Binder mutations against a DUF3168 domain-containing protein

The target is a DUF3168 domain-containing protein from Eubacteriales: MTLLRALVSRFSALLGDVYYEGTVPPDAPYPYAVVSAKIPAAFGGTGEITLCCYERGGDSHTRIAEKMARVMRFSGSLVHYGGGLALLQSPKCAIGHEKGGITVLRMTMAFTHYPNQCYSLRKEEFLC

The starting design is a helical minibinder of 77 residues: NNEKEVAEIQKAVEAGDIARSKKLLERAKKEEERARRQLKKAKDEEERKRLRRQLRGALNSIFMLRLSIAVLEKRAN

A model of the two together, with the target as the first chain:
Amino acid sequence: MTLLRALVSRFSALLGDVYYEGTVPPDAPYPYAVVSAKIPAAFGGTGEITLCCYERGGDSHTRIAEKMARVMRFSGSLVHYGGGLALLQSPKCAIGHEKGGITVLRMTMAFTHYPNQCYSLRKEEFLC
Amino acid sequence: NNEKEVAEIQKAVEAGDIARSKKLLERAKKEEERARRQLKKAKDEEERKRLRRQLRGALNSIFMLRLSIAVLEKRAN
């Protein structure tokens, strides 16, 4: 399992319909969310997750606030994805409005990435 | 086998179960020790490859559990 797939799975459990950036169907019904990530290759490197929630209708602000609270509760979460570990930071949140009564919540989360290491075992064999 | 171990670790960590996480850490340390001892004796290259994979898995689990436990203990304060 990749880190991005694990993140989508986790956010889908919190938020409902979640798409990768660039994969949103043209007629996707509201509400939905879009996720993207900059995943560092380096062990201990810093990456960034961007999560955008799109809401429409009279209760949009209430639903946005609830979704923001759900994601904030997972601040500092540890994501073990089989190929490594990601440690998520608190999101920075911004709320905006688009035409057609659409409310957008943008959450940007830094994370530290610890991919599984290919340990060199030859040095240990020589020490025996 | 690795998928089960990852699921066990994630479940314990999501629950904030420090005691369970420490149990899993001790199990991973025992796996490391056994793999290292078996590598000292093993001469068959296929067995050595298997043992190296076991050792890498254990070392990665140990790192992840130590980091996770440290984070969980910080939150408990």

The site centers on target strands carrying L78, H80, L85 and Y114. Around them lie F43 in a nearby loop, R10 on a helix, a loop containing G76 and S77, and a stretch running from N116 to L121. The binder covers this surface with two helices. Helix 1 lies by target L78, H80 and R10, while helix 3 spans the site from G76 to L121. Every structure and binding outcome described here is computed rather than measured.

Trial 1 puts N60->F and F63->V into helix 3 of the starting design, which is the running best for now. Seemingly, the variant's predicted affinity is lower. Binder N60 rests against target N116 and hydrogen bonds to the Q117 backbone, while binder F63 sits against target F43 and Y114. Phenylalanine cannot make that hydrogen bond, and valine has far less reach than a ring, so either mutation could be responsible. The variant has no reliable modelled placement, which leaves its new contacts unknown.

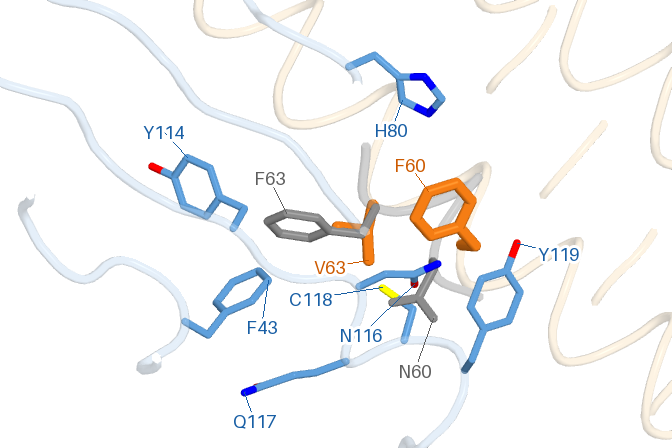
Binder N60->F and F63->V near target F43, Y114, N116 and Q117, with old side chains in gray, new ones in orange and target residues in blue. Dashes in these pictures mark polar contacts in a single prediction; a bond that most other predictions lack is treated as absent in the text.

Trial 2 tests I9->A in helix 1. If it is applied to the binder, binding is expected to go down. Binder I9 leans on target H80, and with alanine there the prediction no longer settles on a binding mode. A methyl group is probably too small to cover the histidine ring as isoleucine does.

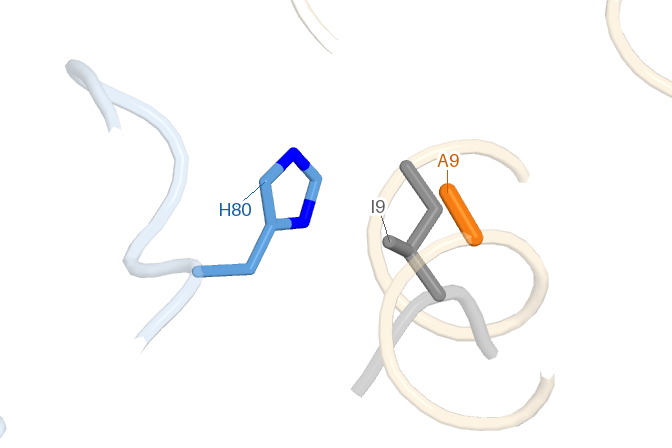
Binder I9->A beside target H80.

Trial 3 combines L39->Y and S68->V. Our model suggests that the pair hinders recognition of the target. Binder L39, in helix 2, has no consistent contact with the target, whereas S68 in helix 3 hydrogen bonds to target H80. Losing that hydroxyl is the more direct explanation, but the variant's position is uncertain, and tyrosine could also disturb the binder's own fold.

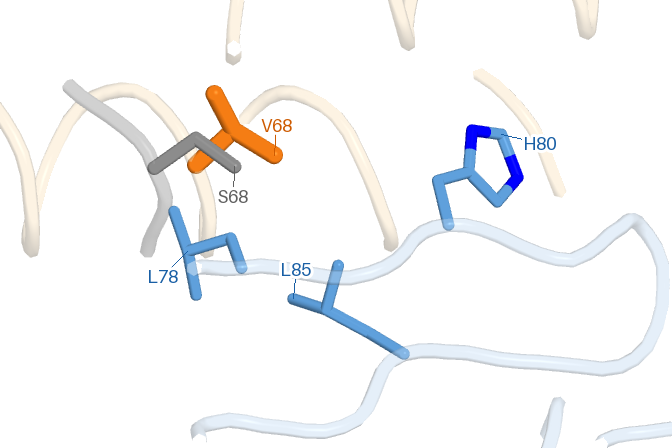
Binder S68->V among target L78, H80 and L85.

Trial 4 makes V13->F and F63->P. In silico, these should lower affinity for the target. Binder V13 in helix 1 touches target L78, and binder F63 meets target F43 and Y114. No trustworthy complex emerges for the variant. Proline is a natural suspect, since it removes the ring and interrupts the backbone hydrogen bonding of a helix, but its effect cannot be separated from the added bulk at position 13.

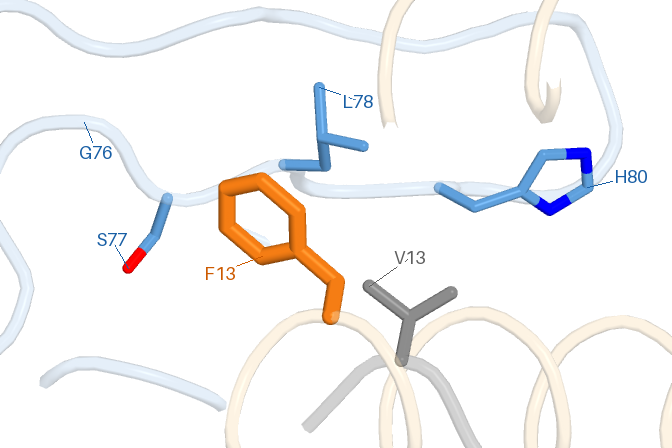
Binder V13->F near target L78 and H80.

Trial 5 pairs N60->Q with V71->E, both in helix 3. The predicted consequence is weakened binding. Glutamine keeps the amide that binder N60 offers the target Q117 backbone, but holds it one carbon farther out. Glutamate puts a charge where binder V71 meets the hydrophobic target L78. Either could be costly, and the variant's docking is too uncertain to tell which.

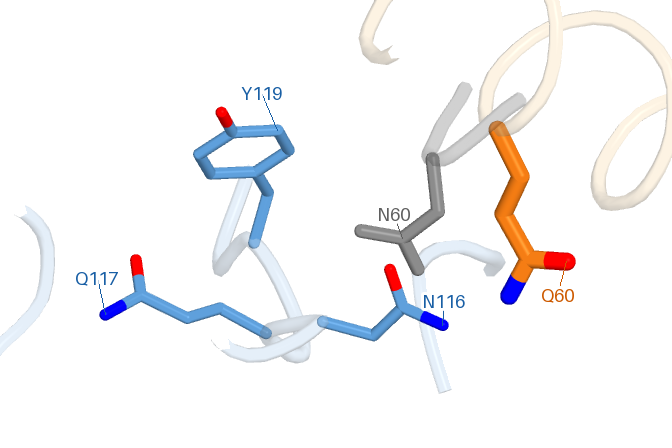
Binder N60->Q with target N116, Q117 and Y119.

Trial 6 introduces Q10->N and R75->T. Compared with the running best, this variant seems to have lower computed affinity. Binder Q10 in helix 1 hydrogen bonds to the backbone of target L78 and H80, and binder R75 at the end of helix 3 bonds to the backbone of target G76. Both replacements are shorter and may fail to span those gaps, although there is no dependable structure to confirm it.

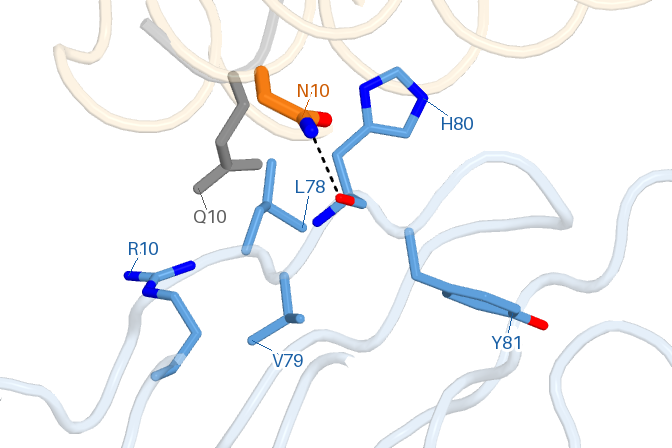
Binder Q10->N alongside target R10, L78, V79 and H80.

Trial 7 takes R75->V alone. With this mutation, binding is predicted to go down. Valine has no side-chain donor for the backbone of target G76, and the variant cannot be placed with any certainty. This suggests that the long, polar arginine matters even at the edge of the site, though valine's modest helix propensity may also contribute.

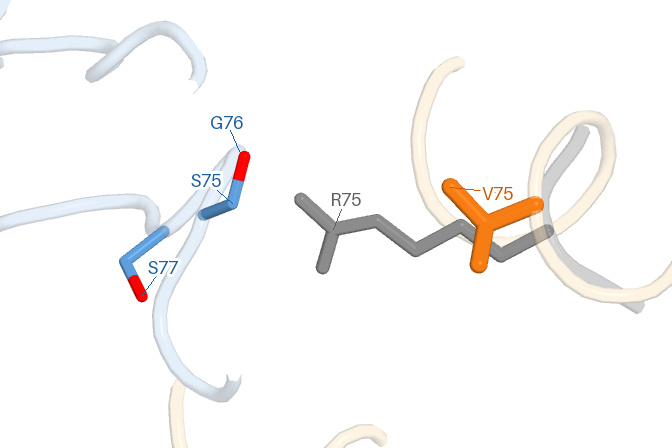
Binder R75->V, overlaid on the earlier design's pose, by target S75, G76 and S77.

Trial 8 makes R56->L and F63->Y in helix 3. The model suggests that together they hinder recognition. Binder R56 only grazes target Y119 and L121 in this design, while binder F63 lies against target F43 and Y114. Tyrosine adds a hydroxyl that may be hard to accommodate among those rings, and leucine gives up a charged, flexible side chain. With no clear bound arrangement, the cause stays open.

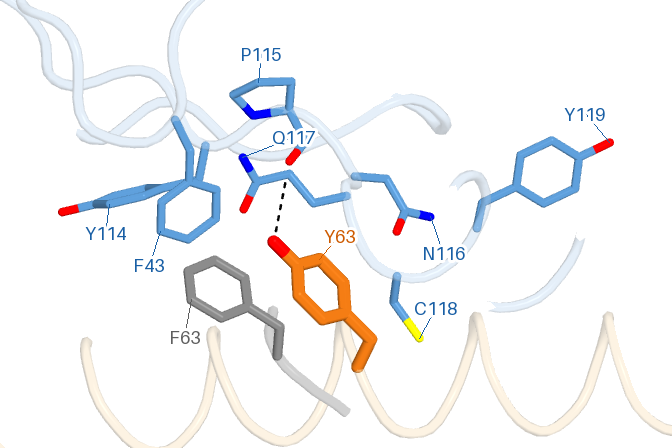
Binder F63->Y near target F43, Y114 and P115.

Trial 9 combines L59->K and R75->Q. In silico, the combination should reduce affinity. Binder L59 in helix 3 gives target Y119 a compact hydrophobic partner, a role lysine may fill less well. Glutamine can still donate a hydrogen bond, but may not reach target G76 as arginine does. Both ideas rest on the old contacts, because the new complex is poorly defined.

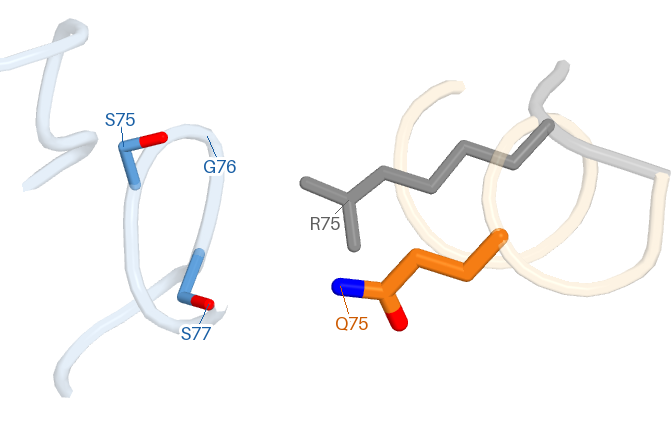
Binder R75->Q beside target S75, G76 and S77.

Trial 10 tests L55->I in helix 3. The modelled consequence is strengthened binding. Both leucine and isoleucine rest against target L121, so the contacts alone do not explain the gain. Branching closer to the backbone may simply give a better fit with the same hydrophobic character. I55 is carried forward, and this variant becomes the running best.

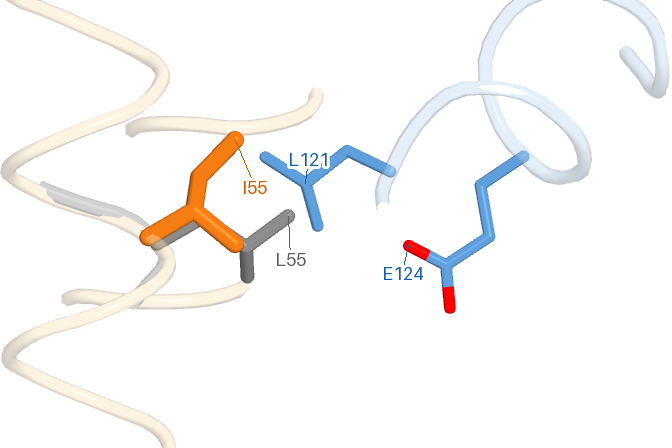
Binder L55->I with target L121 and E124.

Trial 11 adds R52->E and R56->Q, both in helix 3. The variant's predicted affinity appears higher than that of the running best. Binder R52 touches target L121 and forms a salt bridge with target E125, and E52 keeps the L121 contact without the bridge. In the I55 design, binder R56 lies against target C118 and L121 and hydrogen bonds to the Y119 backbone. Q56 keeps that bond and the C118 contact, but leans on Y119 in place of L121. The salt bridge therefore looks dispensable, though neither mutation can be credited alone. Both pass into the new running best.

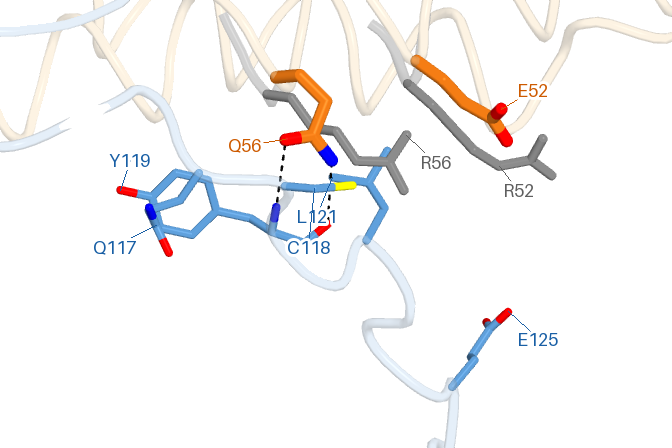
Binder R52->E and R56->Q near target C118, Y119, L121 and E125.

Trial 12 is F63->W. If it is applied, predicted binding drops sharply. Phenylalanine fits against target F43 and Y114, whereas the tryptophan variant finds no convincing position on the target. The larger indole probably does not fit the same space. Since variants carrying valine, proline or tyrosine here also rank lower, albeit with other mutations, exact shape may matter as much as aromatic character.

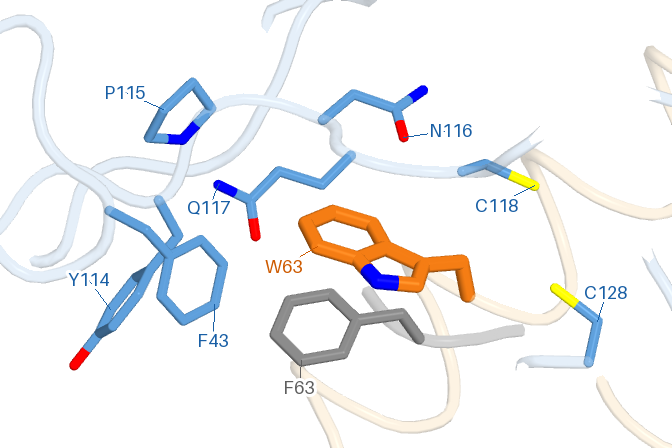
Binder F63->W among target F43, Y114, P115 and N116.

Trial 13 tests N60->H. Our model suggests that it severely hinders recognition. In the running best, binder N60 nestles against target N116 and Y119 while bonding to the Q117 backbone. Histidine can form hydrogen bonds too, yet the variant has no well-defined binding mode. A need for a small, precisely placed amide would fit this result and the earlier phenylalanine and glutamine variants.

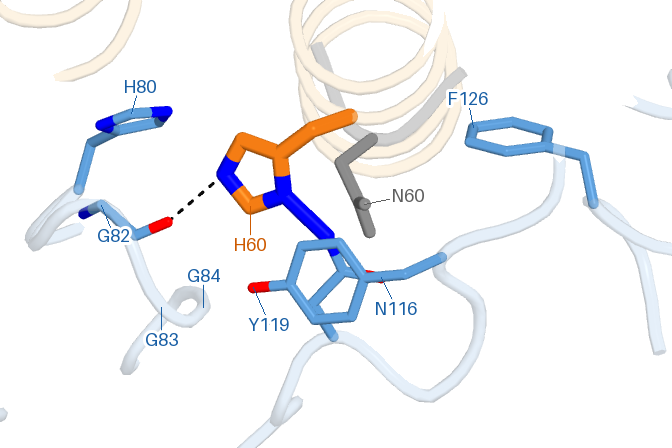
Binder N60->H with target H80, G84, N116 and Y119.

Trial 14 makes V13->F and V71->F. In silico, the pair should lower affinity. Both binder valines touch target L78, and both phenylalanines keep that contact, with F13 also reaching target H80 and F71 reaching target G76 and L87. Elsewhere, binder V6 picks up target Y81, binder F63 picks up target L85, and binder Q10 gains a hydrogen bond to target H80. However, binder R75 loses its bond to the target G76 backbone. The rings may shift the binder out of its preferred seating, a reminder that added contacts need not mean a better fit.

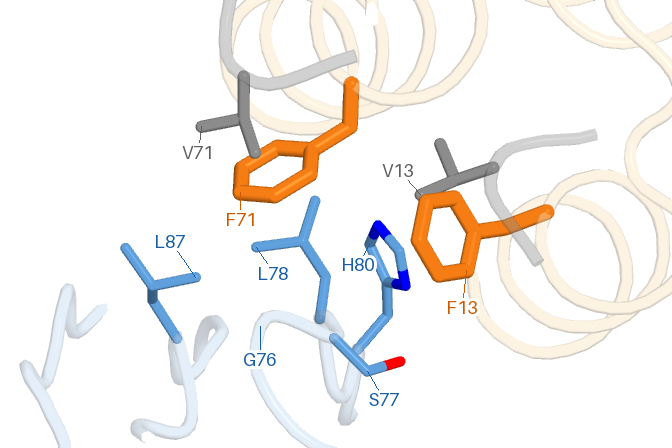
Binder V13->F and V71->F around target G76, L78, H80 and L87.

Trial 15 is Q10->Y. The expected consequence is greatly weakened binding. Binder Q10 lies against target R10 and H80 and bonds to the backbone of L78 and H80. A glutamine amide presents a donor and an acceptor side by side, which suits an exposed strand edge. Tyrosine cannot copy that geometry, which may be why no credible complex is predicted.

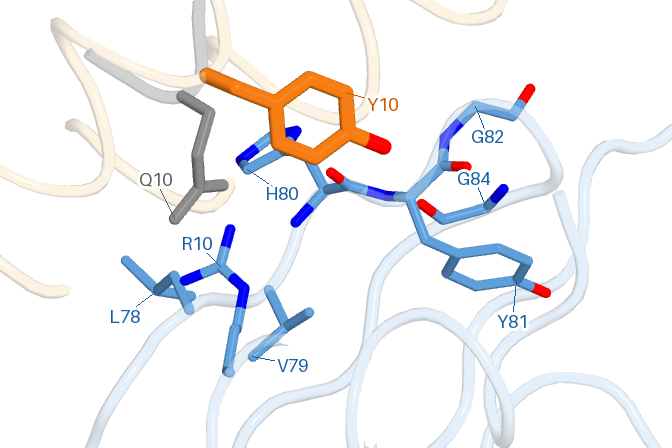
Binder Q10->Y, superimposed on the earlier design's pose, near target R10, L78, V79 and H80.

Trial 16 combines V6->N in helix 1 with S68->V. Seemingly, computed affinity is far lower than that of the running best. Binder V6 touches target H80 and G82, while N6 retains only H80. Binder V68 trades the serine's hydrogen bond to target H80 for hydrophobic contact with L78 and L85. Binder Q10, although unchanged, loses both its backbone bonds and its packing against target H80. The residues around this histidine appear to depend on one another, though the loss cannot be assigned to either mutation.

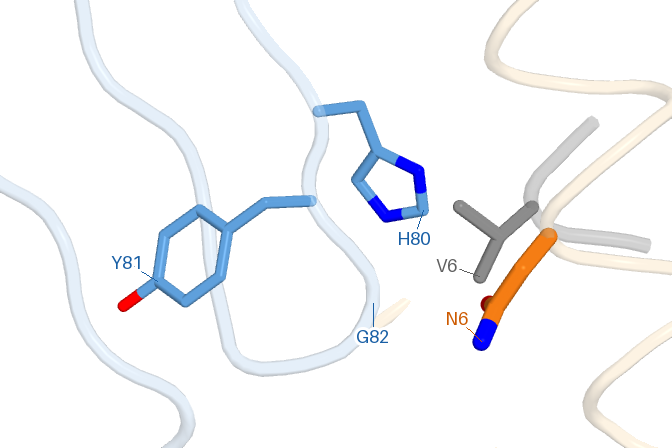
Binder V6->N beside target H80, Y81 and G82.

Trial 17 pairs L59->F with R75->E. With both applied, binding is predicted to fall steeply. Phenylalanine may crowd target Y119, where binder L59 sits. Binder R75 touches target G76 and bonds to its backbone, and a charged glutamate cannot donate a hydrogen bond to a carbonyl. The variant's placement is unreliable, so both explanations remain inferences.

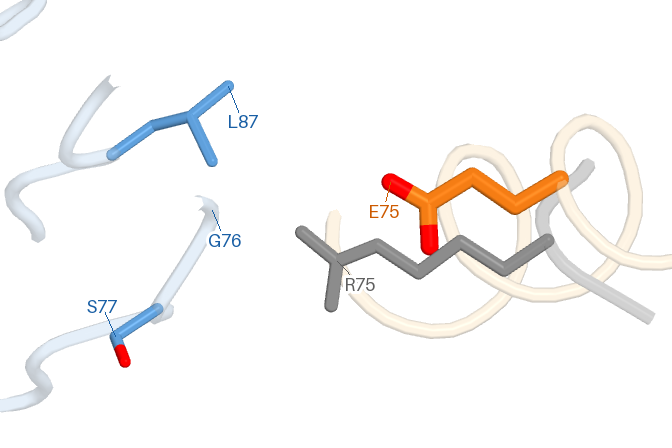
Binder R75->E, overlaid on the earlier design's pose, with target G76, S77 and L87.

Trial 18 makes E14->D in helix 1 and Q56->R, which restores the starting residue there. The model suggests that the pair enhances recognition. Binder D14 keeps the salt bridge that E14 makes with target R10, perhaps with less flexibility to lose on binding. Binder R56 keeps the contact with target C118 and the bond to the Y119 backbone, while its packing moves from Y119 back to L121. Binder L72 also gains contact with target L78. The share of each mutation is unknown, and both are kept.

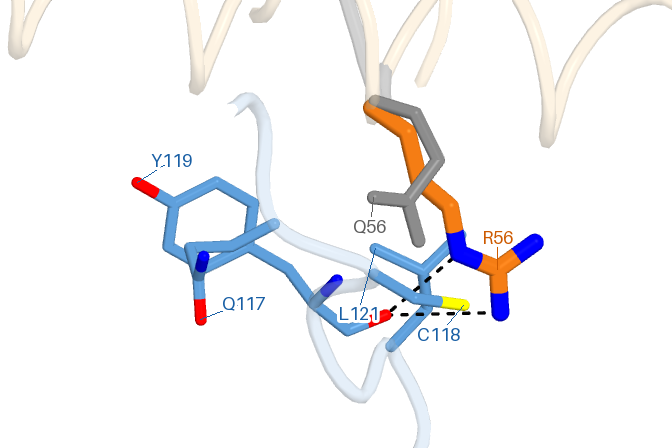
Binder Q56->R near target Q117, C118, Y119 and L121.

The trial 18 variant is the best overall. It differs from the start by E14->D, R52->E and L55->I, ranks far above it in predicted binding, and has a confidently modelled interface.

Its sequence is: NNEKEVAEIQKAVDAGDIARSKKLLERAKKEEERARRQLKKAKDEEERKRLERQIRGALNSIFMLRLSIAVLEKRAN

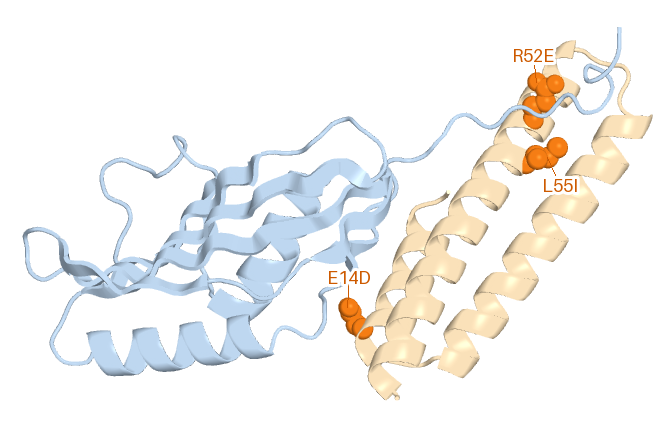
The whole final complex, with the target in pale blue, the binder in pale orange and the side chains that differ from the start as orange spheres.

For this target, the predictions favor polar side chains of the right length to reach exposed backbone. That means binder Q10 for target L78 and H80, and binder N60 for target Q117. At binder position 56, either arginine or glutamine reaches the target Y119 backbone. Arginine is favored at position 75, where it bonds to target G76 in earlier designs and S77 in the final one. Binder S68 supplies a small hydroxyl for target H80, and an acidic residue at position 14 pairs with target R10.

Among these polar contacts, the predictions favor closely fitted hydrophobic residues. Binder V6 and I9 cover target H80, while binder V13, V71 and L72 gather around target L78, and binder M64 and L67 cover target L85. Binder F63 meets target F43 and Y114, binder L59 meets target Y119, and binder I55 meets target L121, with glutamate acceptable nearby at position 52. The clearest things to avoid in the binder are rings in place of the amides at 10 and 60, tryptophan at 63, alanine at 9 and valine at 75. Paired mutations also argue, less directly, against enlarging 13 and 71 together or removing the hydroxyl at 68.